# Shaping a minibinder against the oxidoreductase YcjS

The target, the putative oxidoreductase YcjS from Desulfovibrionaceae: MLKYAMIGGGPGAFVGQVHRRALALNGQAKIVAGCFSRDLVKTRLLGAELEIDEDRLYATPEELARLEAGDIDFAVVVTSNEAHYSNVKTCLENGINVMCDKPFTHTSTQAQELVELARRKGLALGVSYTYAGYPMVRQMREMIRRGDIGEVRFINCEYPQGWLAEMLETTGHIQASWRADPKRSGGVLSLGDVGSHIEYLVPHVTGLRRTKLAARLDTLVEGRLLDDNGTILTEYEGGAKGMYWYSQAATGMVNGLRLRIFGSEGGLEWFQEDPDHLRHMPLNQAARTLVRGTTDLTPEAAAYSHTPPGHPEGWLLAFANIYSDFCATIIQGKEPNYPTGEDGLRGVRFIEACLESSHNNTSWIDLGDSES

The starting 68-residue minibinder: MSDFAIIFLEKMLEAGIDDPKVIYHGSIEFLHELQMYRGMSAKSLKKATEEEKEELRELAKDWIDNNF

Computed backbone of the complex, before any changes:
């Protein structure tokens, strides 16, 4: 039974609860320490509810990392992105393995520093890109690896949400402050939140390395300060092409992550809102729907499937699968099979390249030279 | 401008957080929690009753304390 601590995720925080529930479903880890809130009273209230010893509840992340070093197997960081870098760094400096909530860090410099630190200390560093934990996403990857669609030619991945269709997030004060200091401009909103999942998922499933991109980041909702929509054209080693669409201003959409991959011998399509089904479209044959929980799944995909066919699984179990792979690296020394800090670094670099492209009239940006 | 955004700005400033970029990104993160996880309507967030405003102040304070 692994022991973990949580930084962030205090009373009423759903993301913290999601991480704790996923680890409970894993059955391999128990929460033993926490710094859930900068208000120690609230940390103690949640700690009592979780049955954590009062002397293992801390006022600051730095205190937790220092005092829990050697007494926990990993820490979960579920704060806002603003606090990810410092909290992850503090844990790694004290020899603690880390799972960091997405997105990883603000800059690729920060991400690279954390990756190098984890590597030097021999520590596991994960980023919670949960959609990789779906059994049928794993099935898609394994079918591509074994050649079921031949050579990959075209990749289409889209992730529309509609919850930002109205501008609710800012005031005239913030807008004026932003406009008065042009050096404070920059960064991303929806690209970081939902586009990052597209970025991770495509190379995870296809095994292909992006070599170039051209991106147009849009602000569709009047008054909004950053992107809420975007289109990215991609090119891959070996000649494949791709197109991504991300949005949080796609009015009426809920969580529409969809991945379509077309090769010389067939195609595959997966849709997050119907996650137990994978459409396989072999060349010159009738299309078919593969169903989670059947004997058609590869061993790798079957390992992520926990209920019989027709008994739906979902996002929480996908999250639990990511944690199972993270824990397996810690317990057994297995090679990482979860999204790593290196994957997070690649994601931040992708975002930086998209910004560069969009700021330069949607020009093509060469990606391969920085990481070959 | 929404009652949500005014309340969140007030609570961030009370917490000593005055960087507009941090406040802007925080407002989006907190808005996501309220709409997606708690099911609060855009209508209520735009124009809250006095009871809803007090709830928003408490939720904002809790959110800030959980995340900073």
């Amino acid at each position: 039974m692994l022991k973990y601590a949580m930084i962030g995720g205090g009373p009423g925080a759903f993301v913290g609860q999601v991480h704790r529930r996923a680890l409970a479903l894993n059955g391999q880890a128990k929460i033993v320490a926490g710094c859930f809130s900068r208000d120690l009273v609230k940390t103690r209230l949640l700690g009592a509810e979780l049955e954590i010893d009062e002397d293992r509840l801390y006022a600051t992340p730095e205190e937790l990392a220092r005092l829990e070093a050697g007494d926990i197997d990993f820490a979960v960081v579920v704060t806002s992105n603003e606090a990810h870098y410092s909290n992850v760094k503090t844990c790694l400096e004290n020899g603690i393995n880390v799972m960091c909530d997405k997105p990883f860090t603000h800059t690729s410099t920060q991400a690279q520093e954390l990756v190098e630190l984890a590597r030097r200390k021999g520590l596991a560093l994960g980023v919670s890109y949960t959609y990789a934990g779906y059994p049928m996403v794993r099935q898609m990857r394994e079918m591509i690896r074994r050649g079921d669609i031949g050579e990959v030619r075209f990749i289409n991945c889209e992730y529309p949400q509609g919850w930002l269709a109205e501008m609710l997030e800012t005031t005239g004060h913030i807008q004026a402050s932003w406009r008065a200091d042009p050096k404070r401009s920059g960064g991303v909103l929806s690209l970081g939140d939902v586009g990052s999942h597209i970025e991770y998922l495509v190379p995870h499933v296809t095994g292909l390395r992006r070599t170039k991109l051209a991106a147009r980041l849009d602000t569709l909702v009047e008054g909004r300060l950053l992107d809420d929509n975007g289109t990215i054209l991609t090119e891959y080693e070996g000649g494949a092409k791709g197109m991504y669409w991300y949005s949080q201003a796609a009015t009426g959409m809920v969580n529409g992550l969809r991945l379509r991959i077309f090769g010389s011998e067939g195609g595959l399509e997966w849709f997050q809102e119907d996650p137990d089904h994978l459409r396989h479209m072999p060349l010159n044959q009738a299309a078919r729907t593969l169903v989670r929980g059947t004997t058609d799944l590869t061993p790798e995909a079957a390992a992520y499937s926990h209920t019989p066919p027709g008994h739906p699984e979902g996002w929480l179990l996908a999250f639990a699968n990511i944690y199972s792979d993270f824990c397996a690296t810690i317990i057994q020394g297995k090679e990482p099979n979860y999204p790593t800090g290196e994957d997070g670094l690649r994601g931040v670099r992708f975002i930086e390249a998209c910004l560069e492209s969009s700021h330069n009239n949607t020009s093509w940006i060469d990606l391969g030279d920085s990481e070959s | 401008m929404s009652d949500f955004a005014i309340i969140f700005l007030e609570k961030m400033l009370e917490a000593g957080i005055d960087d507009p970029k941090v406040i802007y990104h925080g407002s989006i993160e907190f808005l996501h929690e309220l709409q997606m996880y708690r099911g609060m309507s855009a209508k209520s967030l735009k124009k809250a009753t006095e009871e809803e405003k007090e709830e928003l102040r408490e939720l904002a304070k809790d959110w800030i304390d959980n995340n900073f």

The site includes the target's glycine-rich loop at Gly8 to Ala13, patches around Arg38 and Ser80, and a stretch from Trp163 to Leu189 that mixes hydrophobic and acidic side chains. All structures and binding effects here are model predictions, not experimental findings.

Each design modifies the template, the best sequence so far. Substituted residues belong to the binder, and the partners they touch to the target.

## 1. Leu31 to Lys

Leu31, in helix 2, rests against Trp163 and Leu168. What does lysine do here? The design scores below the template. Lysine keeps that packing and forms a salt bridge with Glu169, but sits near the positive Arg224. Repulsion and partial burial of its charge may outweigh the bridge.

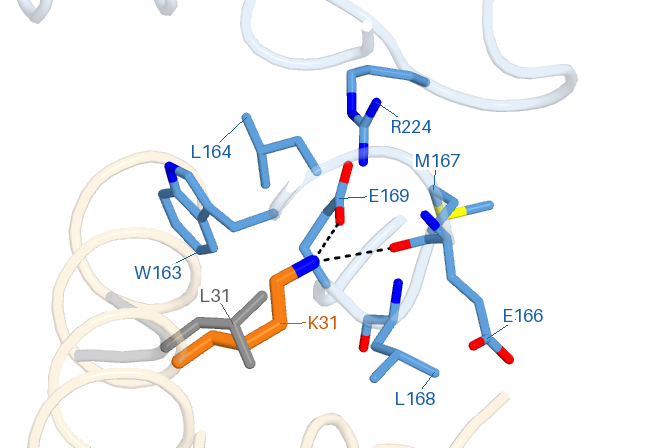
Leu31 to Lys near Trp163, Leu168 and Arg224, with the old side chain gray, the new orange and target residues blue. Each close-up shows one of several predicted models, with close polar atoms joined by dashes; only those that persist from model to model count as bonds in the text.

## 2. Leu9 to Glu, Pro20 to Tyr

Leu9, in helix 1, touches His173 and Ile174, while Pro20, in helix 2, touches Ser177. How do glutamate and tyrosine compare? They bring a predicted gain, and this becomes the template. Glu9 hydrogen-bonds to Thr171 and His173; Tyr20 packs against Trp178 and bonds to Asp181. Either or both could be responsible.

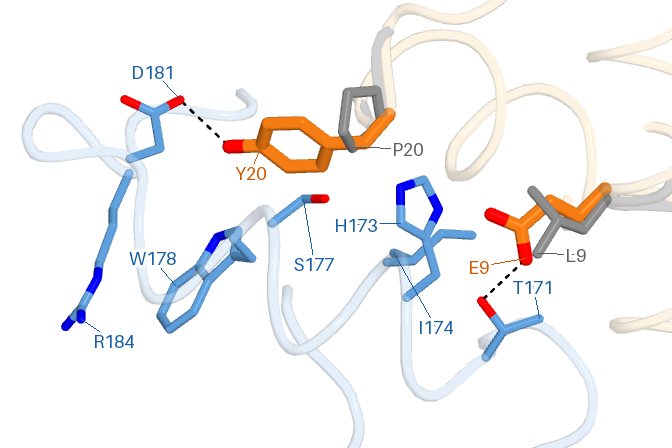
Leu9 to Glu and Pro20 to Tyr, with Thr171, His173, Trp178 and Asp181.

## 3. Lys61 to Met

Lys61, in helix 4, lies near the similarly charged Lys42. Does a neutral residue matter? The prediction is essentially unchanged, so the template stays. Methionine only grazes Lys42, suggesting that the repulsion costs little.

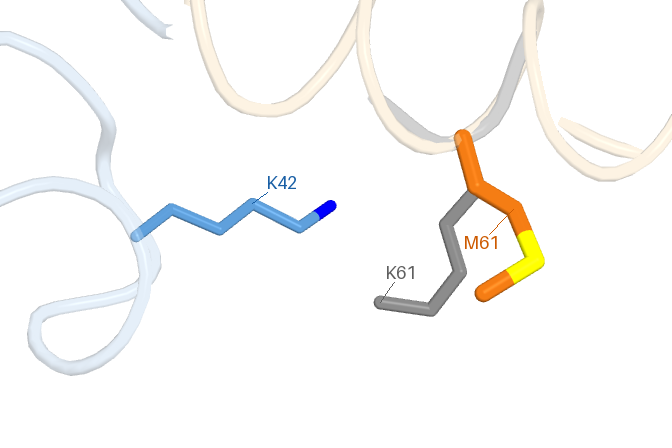
Lys61 to Met beside Lys42.

## 4. Glu9 to Lys, Ala15 to Ile

Glu9 bonds to Thr171 and His173, and the backbone of Ala15 to Arg38. What follows when both change? The design underperforms in silico. Lys9 merely touches His173, and Ile15 packs against Arg38. Lost hydrogen bonds at either position could explain the drop.

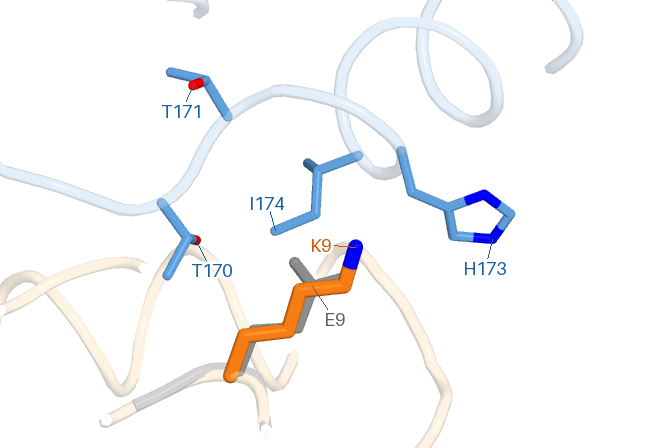
Glu9 to Lys near Thr171 and His173.

## 5. Glu9 to Arg, Glu29 to Asn

Can arginine take over Glu9's bonds while asparagine replaces Glu29, which meets Ser80 from helix 2? The predicted loss is large. Arg9 bonds to His173 but not Thr171, and Asn29 has no lasting partner. Position 9 may dislike positive charge, though neither substitution is tested alone.

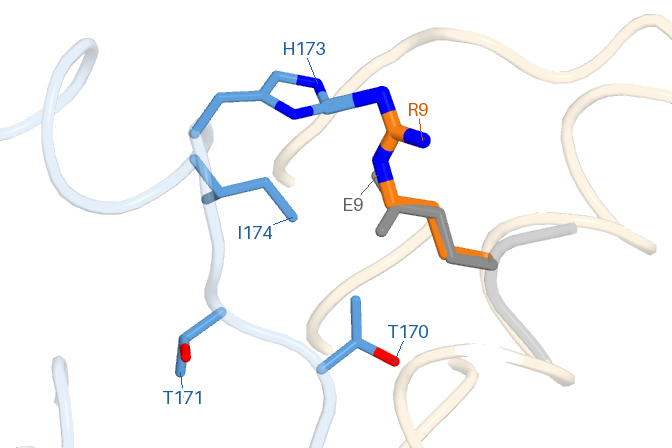
Glu9 to Arg near Thr170, Thr171 and His173.

## 6. Lys21 to Glu, Ile28 to Leu

In helix 2, Lys21 forms a salt bridge with Asp181, and Ile28 contacts Glu169 and Leu189. What do a charge reversal and an isomer do? The design comes out behind in the prediction. Leu28 keeps the same partners, but Glu21 pairs with Arg184 instead, and the binder's Tyr20 leaves Trp178 and Asp181. That rearrangement is a plausible cause.

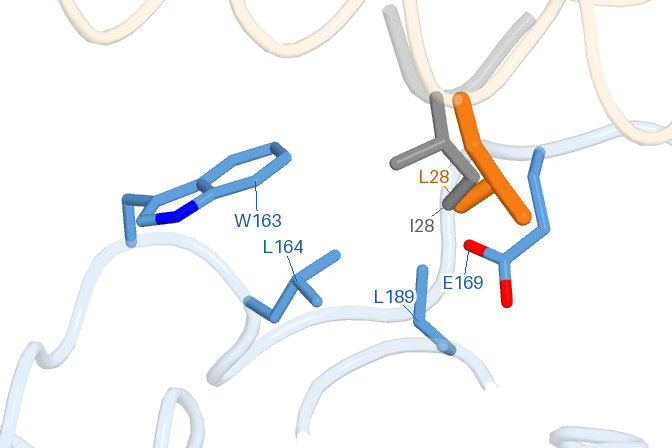
Ile28 to Leu near Glu169 and Leu189.

## 7. Tyr20 to Ile, Lys46 to Arg

Tyr20 engages Ser177, Trp178 and Asp181, while Lys46, in helix 3, pairs with Glu166. How do isoleucine and arginine fare? They score level with the template and are not kept. Arg46 preserves the salt bridge, and Ile20 trades Asp181 for Ile174, so packing may suffice at position 20.

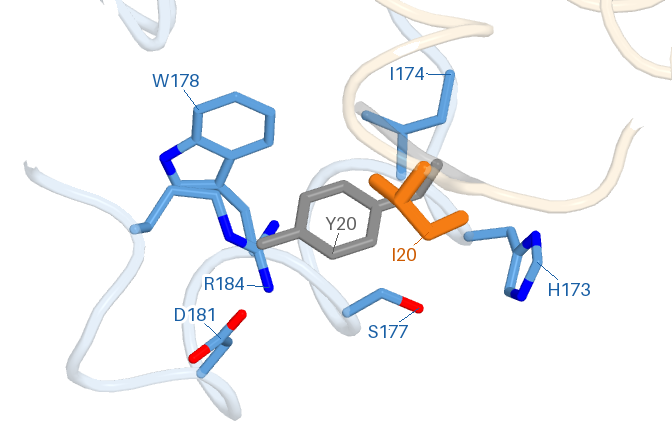
Tyr20 to Ile among Ile174, Ser177, Trp178 and Asp181.

## 8. Tyr24 to Arg, Glu29 to Leu

Tyr24, in helix 2, lies among Ile174, Leu225 and Leu226, bonding to Glu169 and the Leu225 backbone. Glu29 touches Ser80. What happens on replacing both? The design is less likely to bind, by the model. Arg24 reaches the Ser185 backbone but loses tyrosine's bonds and some packing, while Leu29 barely reaches Ser80. The ring probably suits this hydrophobic pocket better, although Leu29 may contribute.

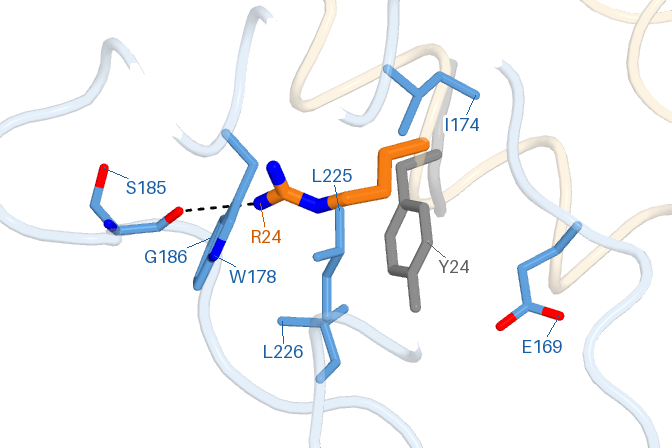
Tyr24 to Arg near Glu169, Ile174, Ser185 and Leu225.

## 9. Ile17 to Leu, Tyr37 to Phe

Ile17, in a loop, brushes Arg38, and Tyr37, in helix 2, packs against Phe14. Do close relatives make a difference? The prediction hardly moves, and the template stands. Both keep their partners, so tyrosine's hydroxyl appears dispensable.

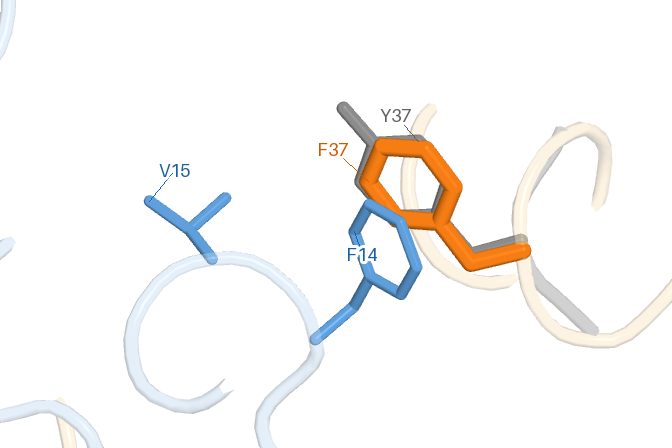
Tyr37 to Phe beside Phe14 and Val15.

## 10. Asn67 to Met

Asn67, in helix 4, hydrogen-bonds with Ser80. What does a nonpolar side chain do there? It outperforms the template in silico and is carried forward. Methionine packs against Ser80 without those bonds, while the binder's Asn66 gains a bond to the Gly9 backbone and its Asp62 reaches Pro11. The helix may be settling more snugly against the glycine-rich loop.

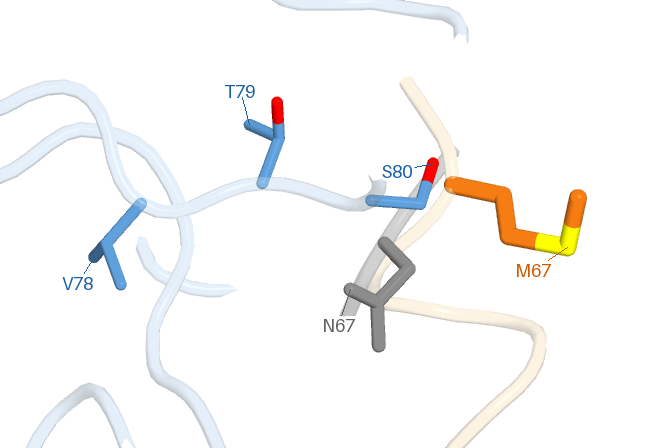
Asn67 to Met near Val78, Thr79 and Ser80.

## 11. Ile28 to Val, Asn66 to Ser

Ile28 contacts Glu169 and Leu189; Asn66, in helix 4, bonds with Gly9 and Ser80. What comes of shrinking both? The design scores above the template and replaces it. Val28 adds Leu164 as a partner, and Ser66 lies against Gly10, bonding to the Gly9 and Pro11 backbones. Smaller residues may allow a closer fit, though the credit cannot be divided.

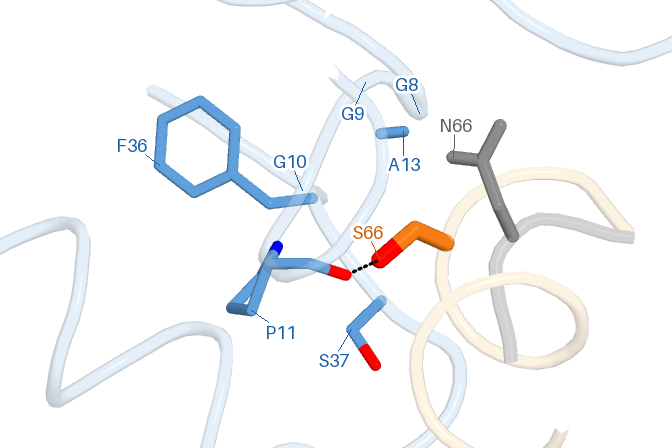
Asn66 to Ser beside Gly9, Gly10 and Pro11.

## 12. Ile6 to Val, Met36 to Ser

Ile6, in helix 1, skims Thr171, and Met36, in helix 2, touches Trp163. How does trimming these compare? The result is a predicted tie, so neither is kept. Val6 still skims Thr171 and Ser36 loses steady contact, suggesting both positions are peripheral.

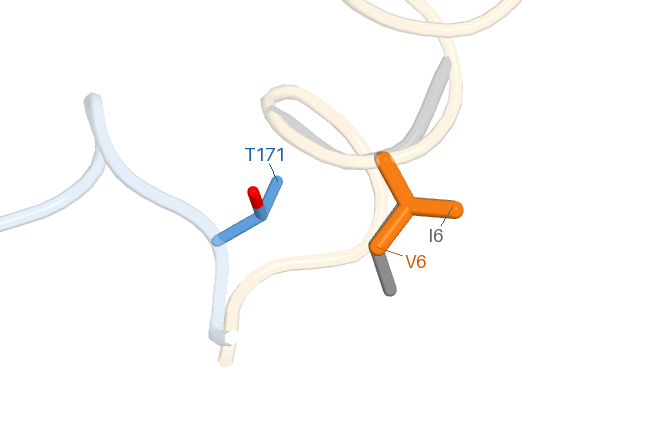
Ile6 to Val beside Thr171.

## 13. Phe68 to Trp

The terminal Phe68 rests on Ser80 and Glu82. Does a larger ring change anything? The design scores about the same, leaving the template in place. Tryptophan meets the same partners, so its extra surface seems unused.

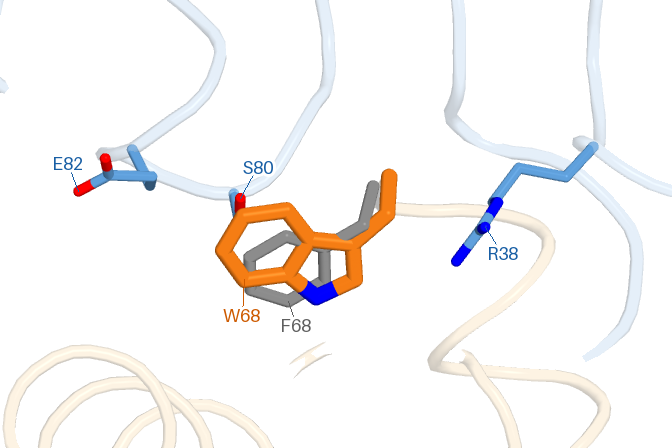
Phe68 to Trp near Arg38, Ser80 and Glu82.

## 14. Ser27 to Asn, Glu29 to Tyr

Ser27, in helix 2, bonds to the Glu169 backbone, and Glu29 touches Ser80. What do larger residues do here? The design falls far behind in the prediction. The model cannot place it reliably, so no contacts explain the result. Crowding at either position is only a guess.

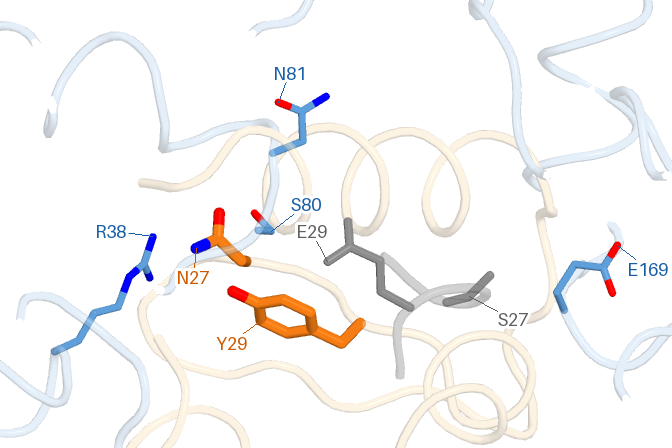
Ser27 to Asn and Glu29 to Tyr, laid onto the earlier design's pose, near Ser80 and Glu169.

## 15. His25 to Tyr

His25, in helix 2, bonds to the Gly186 backbone and touches Leu189. How does tyrosine fare? There is no clear predicted change, and histidine stays. Tyrosine bonds to the Val188 backbone instead and adds Leu226, apparently an even exchange.

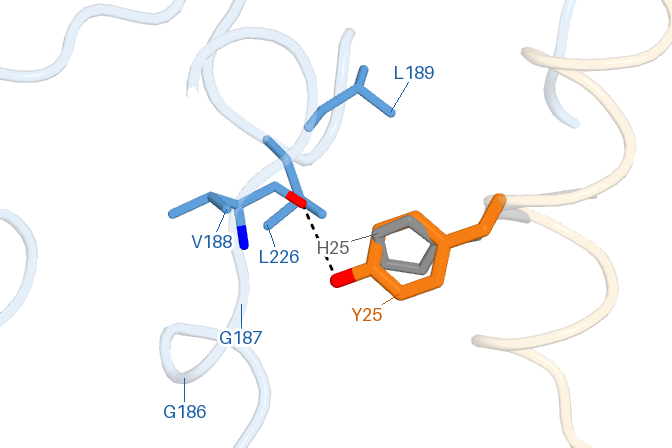
His25 to Tyr near Gly186, Val188, Leu189 and Leu226.

## 16. His32 to Arg

His32, in helix 2, packs against Trp163. What does a long, positive side chain bring? It draws level in silico and is not adopted. Arginine keeps Trp163 and forms a salt bridge with Asp193, but nearby Lys102 may cancel the benefit.

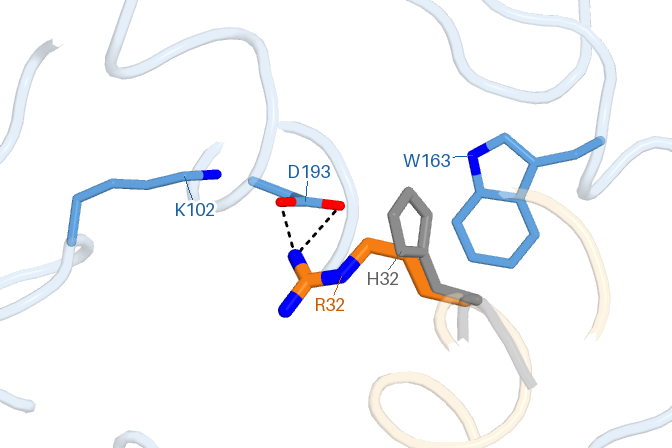
His32 to Arg among Lys102, Trp163 and Asp193.

## What this target wants from a binder

The best sequence, from design 11: MSDFAIIFEEKMLEAGIDDYKVIYHGSVEFLHELQMYRGMSAKSLKKATEEEKEELRELAKDWIDSMF

It carries Glu9, Tyr20, Val28, Ser66 and Met67, and scores far above the start, with a confidently predicted interface.

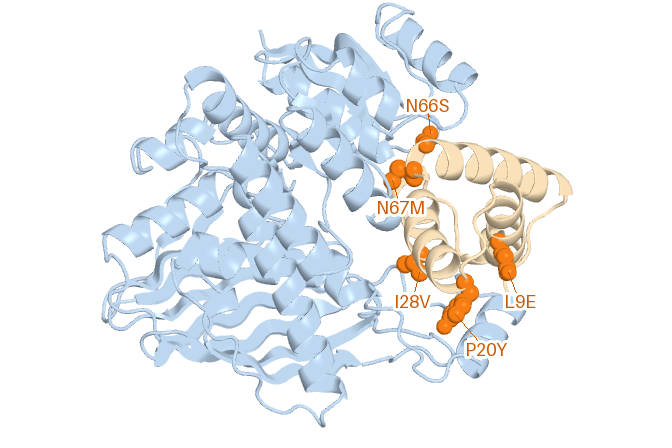
The final complex, target pale blue and binder pale orange, with side chains that differ from the start as orange spheres.

Helix 2 carries much of that interface. In the binder, the predictions favor an aromatic Tyr24 in the pocket by Leu225, a compact hydrophobic Val28, and an uncharged Leu31 against Trp163. Position 20 accepts tyrosine or isoleucine against Trp178. On the flanks, they favor Glu9 bonding to Thr171 and His173, a small Ser66 against the glycine-rich loop, and a nonpolar Met67 by Ser80. Lys21 and Lys46 supply positive partners for the target's Asp181 and Glu166.

The predictions argue against positive charge at binder positions 9, 24 and 31, and for keeping Lys21, Ser27 and Glu29. Every design replacing Glu29 scores lower, but among these warnings only Lys31 is tested alone. An added salt bridge brings no predicted gain at 31 or 32, where a like charge waits nearby.